Editing a minibinder against a putative pre-16S rRNA nuclease

The target is a putative pre-16S rRNA nuclease from the Parcubacteria group.

Target sequence: MARVLGIDYGTRRIGIALSNEDGSFAFPYAILSKDKNVLDKIRSLCQKEKISLIVLGLPRALDGGETEMTHKVLQFRNELGGLGVPMALENEFFSSKEARRAPLKKKHVDASAAAIVLQSYLDRKKAMLE

Starting binder sequence: SLDAEVDRAVEAAKKEVKVEKSYVEKTKKEARKLAKEAYKKGWSRMELRMELLEKAGPENLPQLGFLFLVAYMIAEIIDRRKAAQ

The two are predicted to dock like this:
């Protein structure tokens, strides 16, 4: 599997994570502003890094219900659909808390959350293949 | 040795994420200590990553990404050593 892109769609900013070339490990990569150019920036990144899959974190209530943030993320997924890169959703109820607990500057939290979500997806996929 | 495996992991991570030479050396020092402690105490991968982030104190995104990768590689080393026992 080529590189995989992880996205944490936050309230103000978007965290970006990137996998290594064989898709086994995720690391924090960037933080993007939510402006009119964000889709073009993601498209350019996908082309530059030859991204084979986008993993988008999907916040959900513990009972499986949808929140306002869930709806915003699903709308963003629809916008990403125009990029022509396959996509997967990864439930996100733990990763942001874990990232915020780390002794990090506030600006790093979004990219760390994206990396945790992406790593969770990659680990789950590896376990399914074994 | 564990120190040698950790040093090789940090050097391999340097190939993926560019950081200052001084930060690579700081990371090796902290990673050696933390790998031994993680192995002895049976830390989870999350605990190892949190400790490395705390001790190495990343100041920018490249340093943060470097530490994520180093922590992952050390966790793999520890898992292999436990499996060989």
């Amino acid at each position: 599997m080529a590189r995989v892109l992880g996205i944490d769609y936050g309230t103000r900013r978007i965290g970006i994570a990137l996998s290594n070339e064989d898709g086994s490990f995720a690391f924090p990569y960037a933080i993007l502003s939510k402006d009119k150019n964000v889709l073009d920036k993601i498209r350019s990144l996908c082309q530059k890094e030859k991204i084979s899959l986008i993993v988008l974190g999907l916040p959900r209530a513990l009972d499986g219900g949808e929140t306002e943030m869930t709806h915003k993320v699903l709308q963003f997924r629809n916008e990403l659909g125009g990029l022509g890169v396959p996509m997967a959703l990864e439930n996100e109820f733990f990763s942001s808390k874990e990232a915020r607990r780390a002794p990090l500057k506030k600006k790093h939290v979004d990219a760390s959350a994206a990396a945790i979500v992406l790593q969770s997806y990659l680990d789950r996929k590896k376990a399914m293949l074994e | 040795s564990l120190d040698a495996e950790v040093d090789r992991a940090v050097e391999a991570a340097k190939k993926e994420v560019k950081v200052e030479k001084s930060y690579v050396e700081k990371t090796k020092k902290e990673a050696r200590k933390l790998a031994k402690e993680a192995y002895k105490k049976g830390w989870s991968r999350m605990e190892l990553r949190m400790e490395l982030l705390e001790k190495a104190g990343p100041e920018n995104l490249p340093q943060l990404g470097f530490l994520f990768l180093v922590a992952y590689m050390i966790a793999e080393i520890i898992d292999r050593r436990k499996a060989a026992q």

All structures and binding effects here are computed predictions, and experiments might show something different.

What happens when the binder takes the edits Leu64 to Trp and Gly65 to Leu, both in helix 4? The design is a far poorer predicted binder, so the starting binder remains the parent sequence, on which further edits are made. Leu64 rests against the target's Pro28 and His108, while Gly65 only grazes its Phe27 and Pro28. With both enlarged, the binder cannot be placed reliably, perhaps because there is too little room.

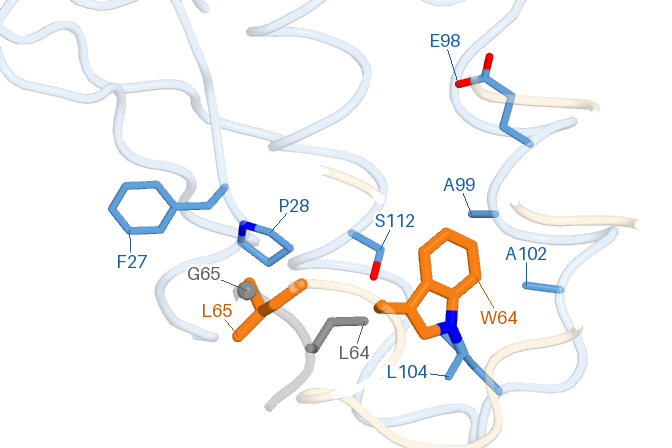
Leu64 to Trp and Gly65 to Leu, with old side chains gray, new ones orange, and target residues including Phe27 and Pro28 blue. These views use one predicted model apiece and draw its polar contacts as dashes; the text follows the consensus of the predictions, so the two can differ.

How does the binder fare with Leu61 to Glu and Tyr72 to Phe? The predicted effect is strongly negative. In the parent sequence, these helix 4 residues meet different target patches, Leu61 at Ala30 and His108 and Tyr72 at Phe25. The edited binder has no dependable docked position. Putting a charge into a packed contact seems more disruptive than removing a hydroxyl, but the pair does not separate the two.

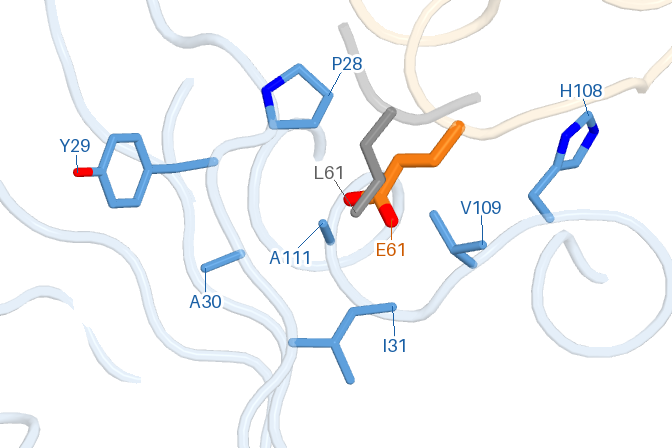
Leu61 to Glu, near the target's Tyr29, Ala30 and His108.

What about Leu61 to Tyr together with Leu69 to Glu? This design is far inferior by the score. Leu61 gives way to a bulky ring beside the target's Ala30 and His108, and Leu69, which lies against target Phe25 from helix 4, becomes an acid. Either could spoil the fit, though the new complex is too uncertain to show how.

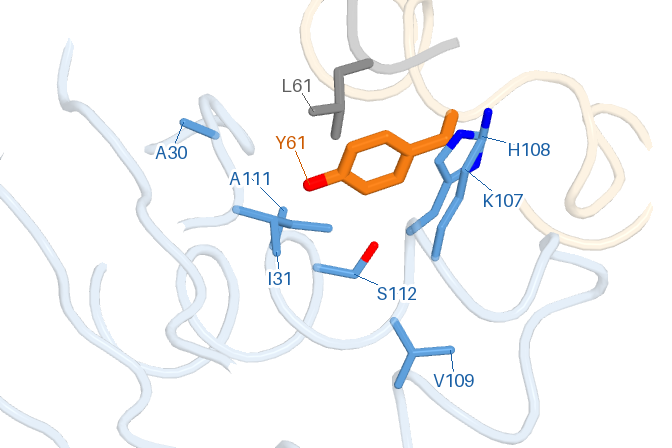
Leu61 to Tyr, laid onto the parent's pose beside the target's Ala30, His108 and Ala111.

What follows from Glu16 to Tyr in the binder's helix 1 and Asn60 to Leu in a loop? The result is a poorer predicted binder. Glu16 only brushes target Arg3, as Asn60 does target His108, yet the edited design has no convincing placement. Such faint contacts explain little, although losing an acid near an arginine may matter.

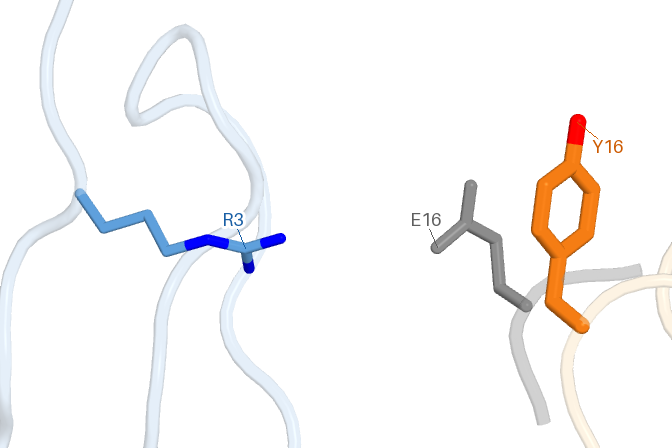
Glu16 to Tyr, beside the target's Arg3.

How do the binder edits Leu61 to Ala and Leu69 to Glu compare with the parent sequence? They are far inferior by the score, and the binding geometry becomes uncertain. Alanine has less reach toward the target's Ala30 and His108, and glutamate is an unlikely partner for its Phe25. Because Glu69 also accompanies Tyr61 above, it could account for both results.

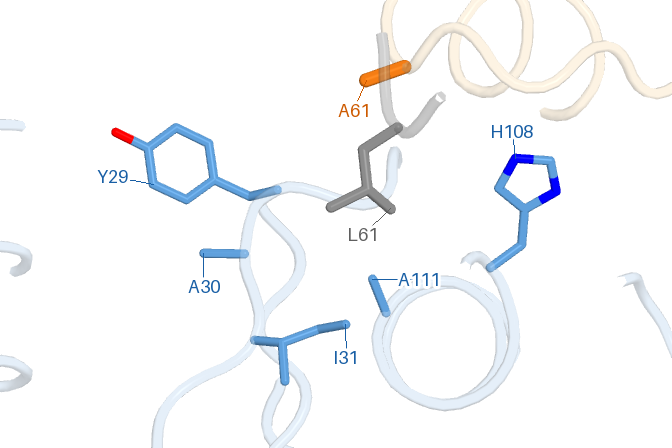
Leu61 to Ala, with the target's Tyr29, Ala30 and His108.

What does Leu64 to Phe do on its own? Its predicted effect is negative. The binder's leucine fits against target Pro28 and His108, whereas the phenylalanine design yields no trustworthy arrangement. Together with the earlier tryptophan design, this suggests that the site suits a branched aliphatic side chain better than a rigid ring.

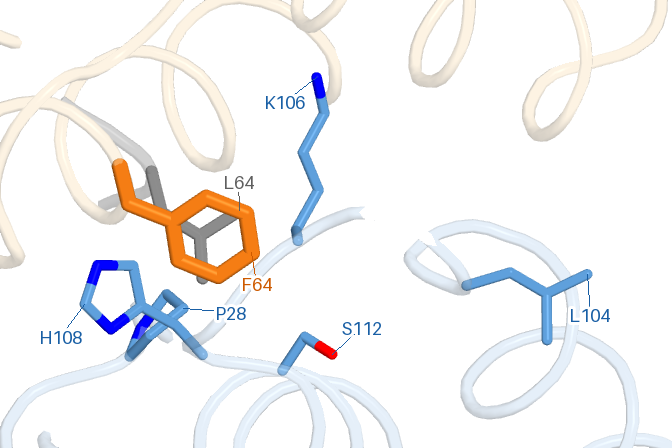
Leu64 to Phe, among the target's Pro28, Leu104 and His108.

What comes of Pro58 to Val in a binder loop, combined with Gly65 to Ala? The design is a far better predicted binder and becomes the parent sequence. Pro58 skims the target's Leu104 and His108, while Val58 settles against Leu104. Ala65 turns glycine's marginal contact into packing on target Phe27. A methyl group may fill a small gap there, and alanine also favors a helix more than glycine does, but the gain belongs to the pair.

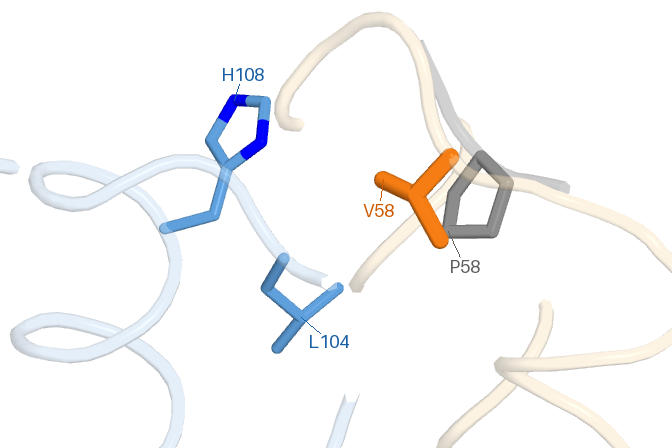
Pro58 to Val, next to the target's Leu104 and His108.

Does Met50 to Gln, in the binder's helix 3, make a difference? The predicted effect is about neutral, and the edit is not kept. Methionine touches the target's Glu98 and Arg101, and glutamine retains only Arg101. This charged patch appears to accept a polar side chain of similar length.

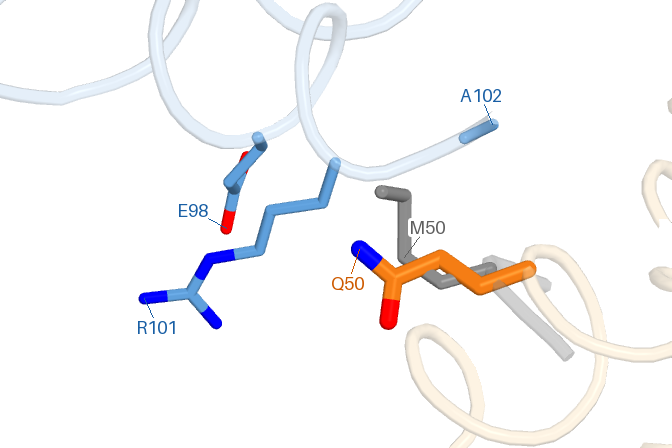
Met50 to Gln, with the target's Glu98, Arg101 and Ala102.

What if the binder takes Ala65 to Glu and Leu69 to Ser? It becomes a much poorer predicted binder. Ala65 and Leu69 cover the target's Phe27 and Phe25 respectively, and no reliable complex emerges after the edits. Those rings probably prefer hydrocarbon neighbors, since burying a carboxylate or hydroxyl against them sacrifices hydrogen bonds to water.

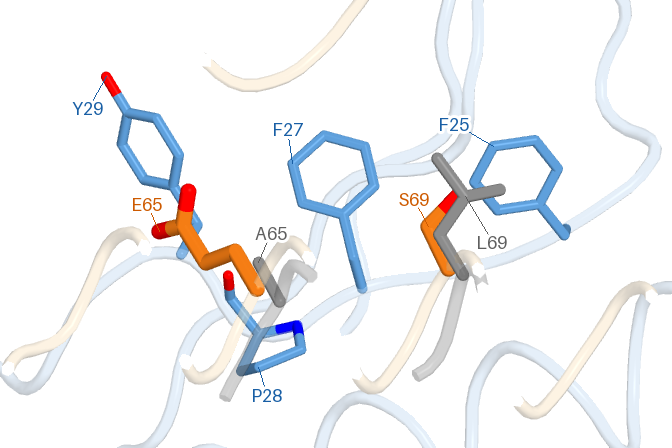
Ala65 to Glu and Leu69 to Ser, facing the target's Phe25, Phe27 and Pro28.

How does Glu59 to Asp, in a binder loop, work out alongside Tyr72 to Met? The design is superior by the score, and both edits carry forward. Glu59 grazes the target's Lys105 and His108, and Asp59 only His108. Met72 keeps the contact with target Phe25 and adds Gln119. Elsewhere, binder Leu69 leaves Phe25, while binder Glu16 gains a salt bridge to target Arg3 and packing on Asn20, though it nears the like-charged Glu21. Flexible methionine may let the binder settle differently, but neither edit is tested alone.

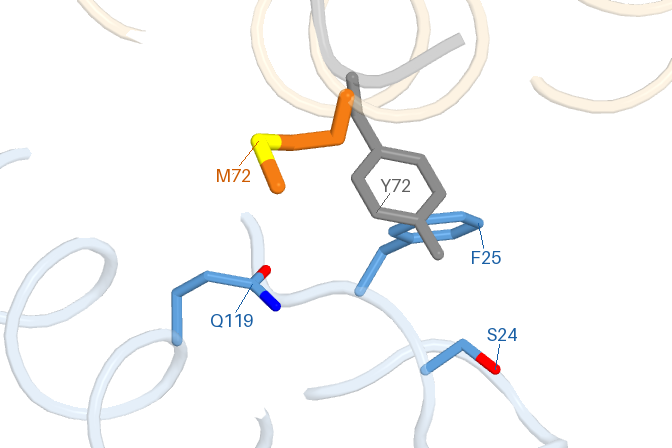
Tyr72 to Met, beside the target's Ser24, Phe25 and Gln119.

What is the effect of Val58 to Ala? The design is about level by the score, so valine stays. In this parent sequence, Val58 only lightly meets the target's Leu104 and His108, and alanine is similarly marginal at its Lys105 and His108. Valine's bulk seems dispensable, which hints that the earlier gain comes from Ala65 or from removing proline.

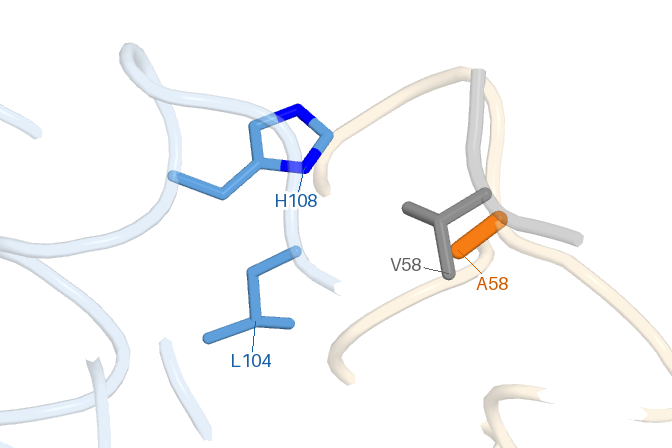
Val58 to Ala, near the target's Leu104 and His108.

Where do Arg45 to Pro, in helix 3, and Leu61 to Phe leave the binder? The predicted effect is large and negative. Arg45 forms a salt bridge with target Asp123, whereas proline makes no lasting contact and may distort the helix. Phe61 extends leucine's packing on target Tyr29 and Ala30 to Pro28, His108 and Ala111, and binder Leu69 regains target Phe25. Broader contact is thus no guarantee: either the change at 45 outweighs it, or the ring itself may fit badly.

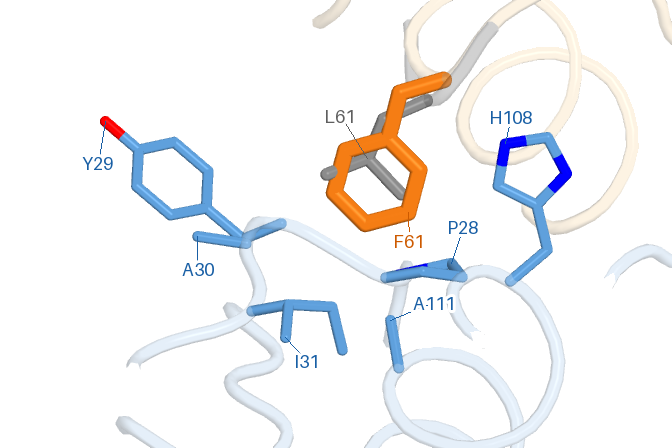
Leu61 to Phe, amid the target's Pro28, Tyr29, Ala30, His108 and Ala111.

And Leu61 to Thr alone? It gives a far poorer predicted binder. Leucine reaches the target's Tyr29 and Ala30, but threonine reaches only Tyr29. This single edit shows that binder position 61 matters in its own right. Threonine is shorter, more polar and less suited to a helix, any of which could contribute.

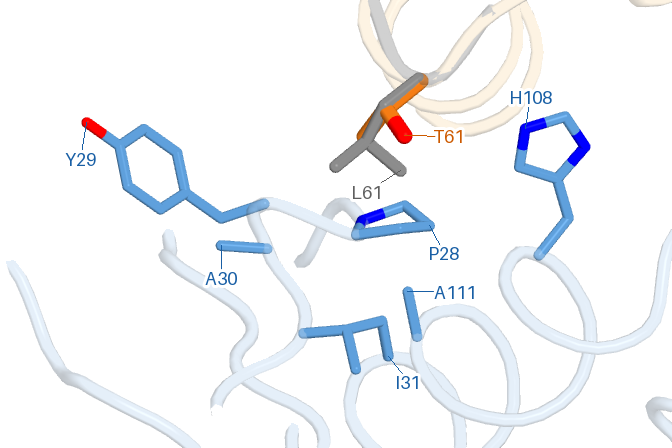
Leu61 to Thr, with the target's Tyr29, Ala30 and His108.

What results from Glu16 to Asp with Ala65 to Tyr? The design is far inferior by the score. Binder Glu16 now pairs with target Arg3, leans on Asn20 and hydrogen bonds to the backbone of Glu21, while binder Ala65 tucks against target Phe27 and Pro28. The new design cannot be positioned with confidence. Aspartate may fall short of its partners, and tyrosine may overfill the space that alanine occupies.

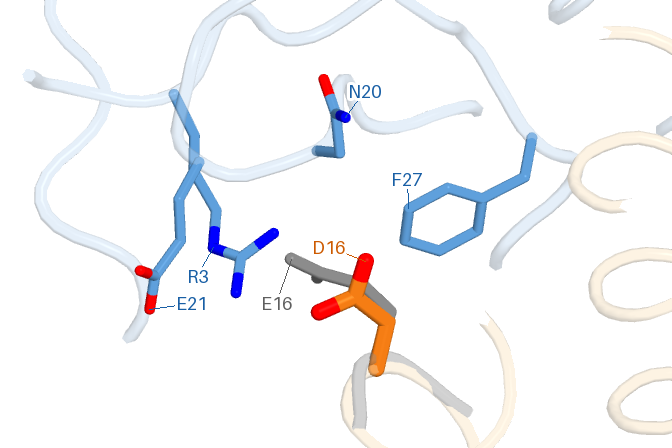
Glu16 to Asp, laid onto the parent's pose by the target's Arg3, Asn20 and Glu21.

How does the binder respond to Met72 to Gly? The predicted effect is positive, and this design becomes the parent sequence. Methionine lies against the target's Phe25 and Gln119, whereas glycine hardly reaches Phe25. However, binder Leu69 returns to Phe25 and binder Arg45 picks up Gln119. Removing the side chain plausibly lets these other residues close in, outweighing glycine's usual cost in a helix.

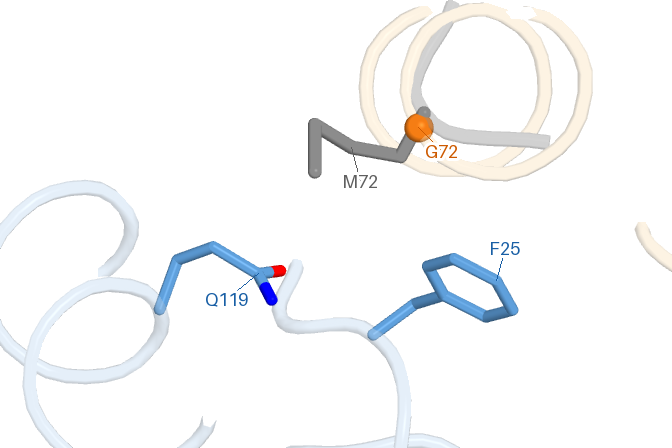
Met72 to Gly, by the target's Phe25 and Gln119.

What do Arg49 to His, in helix 3, and Gly72 to Leu produce? They make a much poorer predicted binder. Arg49 has a salt bridge to target Glu98, and histidine finds no steady partner. Leu72 meets target Phe25 and Gln119, but binder Phe68 trades target Phe27 for Ala26, Arg45 leaves Gln119, and binder Glu16 loses its hydrogen bond to the target backbone. Both the missing charge and the renewed bulk at 72 are plausible causes.

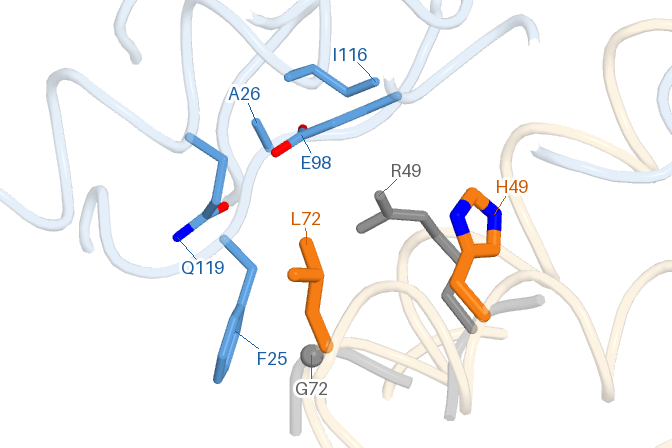
Gly72 to Leu and Arg49 to His, with the target's Phe25, Glu98 and Gln119.

What happens with Glu16 to Ile and Leu69 to Phe? The predicted effect is strongly negative, and the modelled placement is unreliable. Isoleucine cannot reproduce Glu16's polar bonds to the target's Arg3 and Glu21 backbone. Phenylalanine may also crowd target Phe25 and Phe27, both of which Leu69 contacts. Their separate shares are unknown.

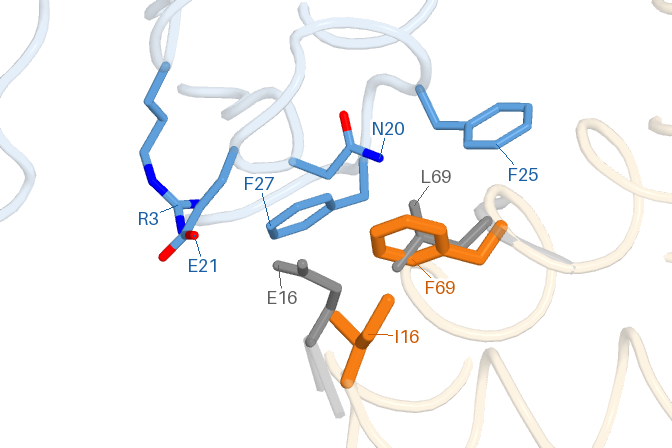
Leu69 to Phe and Glu16 to Ile, near the target's Arg3, Asn20, Phe25 and Phe27.

How do Glu54 to Ile in helix 3 and Met73 to Ile in helix 4 affect the binder? It is a comparable predicted binder, and the parent sequence stands. Ile54 rests on target Pro103, which glutamate only grazes, and Ile73 preserves methionine's contact with target Phe25. The added nonpolar contact brings no evident net benefit.

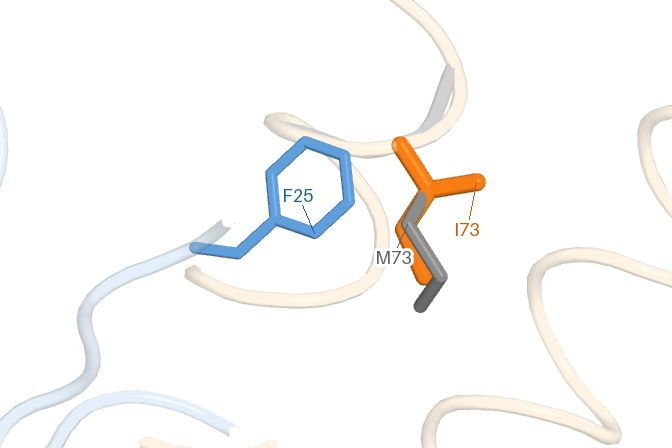
Met73 to Ile, against the target's Phe25.

What about Glu16 to Gln paired with Arg49 to Asn? The design is far inferior by the score. Gln16 replaces glutamate's salt bridge and hydrogen bond with faint touches on the target's Arg3, Asn20, Glu21 and Phe27, and Asn49 loses the bridge to target Glu98. Binder Met46 gains target Ile116, but binder Val17 and Leu69 slip off target Phe27 and Phe25 respectively. Neutral amides seem unable to stand in for one or both charged residues.

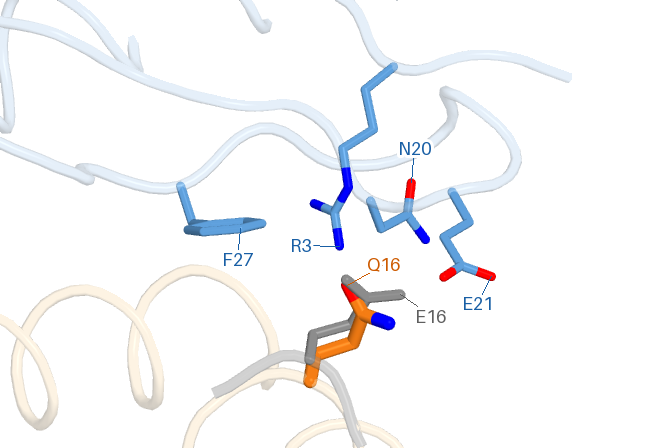
Glu16 to Gln, with the target's Arg3, Asn20, Glu21 and Phe27.

The best design overall carries Pro58 to Val, Glu59 to Asp, Gly65 to Ala and Tyr72 to Gly. It is a far better predicted binder than the start, with a confidently modelled interface.

Final binder sequence: SLDAEVDRAVEAAKKEVKVEKSYVEKTKKEARKLAKEAYKKGWSRMELRMELLEKAGVDNLPQLAFLFLVAGMIAEIIDRRKAAQ

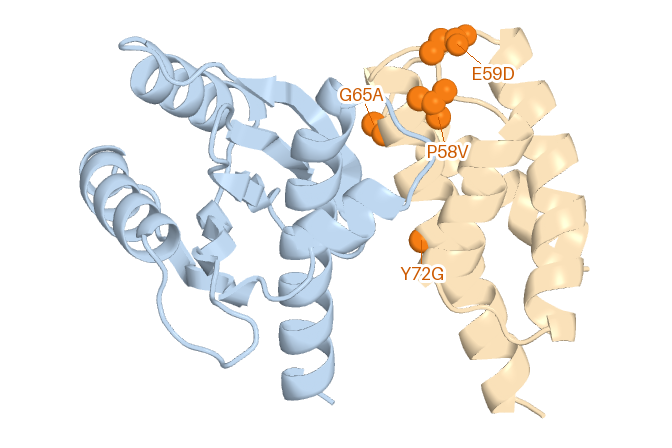
The whole final complex, with the target pale blue, the binder pale orange and side chains that differ from the start as orange spheres.

The predictions favor a nonpolar face on binder helix 4. Leu61 lies on the target's Tyr29 and Ala30, Leu64 on its Pro28 and His108, and Leu69 on its Phe25 and Phe27. Small Ala65 fits against target Phe27 and Pro28, which the unedited Phe68 also covers, along with target Ser112 and Ala115. Glycine is favored at binder position 72, apparently leaving room around target Phe25, where binder Met73 also sits.

Around that face, they favor long, complementary charged side chains: binder Glu16 for target Arg3, Arg45 for target Asp123 and Arg49 for target Glu98, although the evidence comes from paired edits. Binder Glu76 adds an untested bridge to target Lys126. Binder positions 50, 54, 58 and 73 tolerate the replacements tried. The predictions argue most directly against threonine at 61, phenylalanine at 64 and restoring methionine at 72, and more tentatively against bulk or charge at 65, polar residues at 69 and breaking the salt bridges.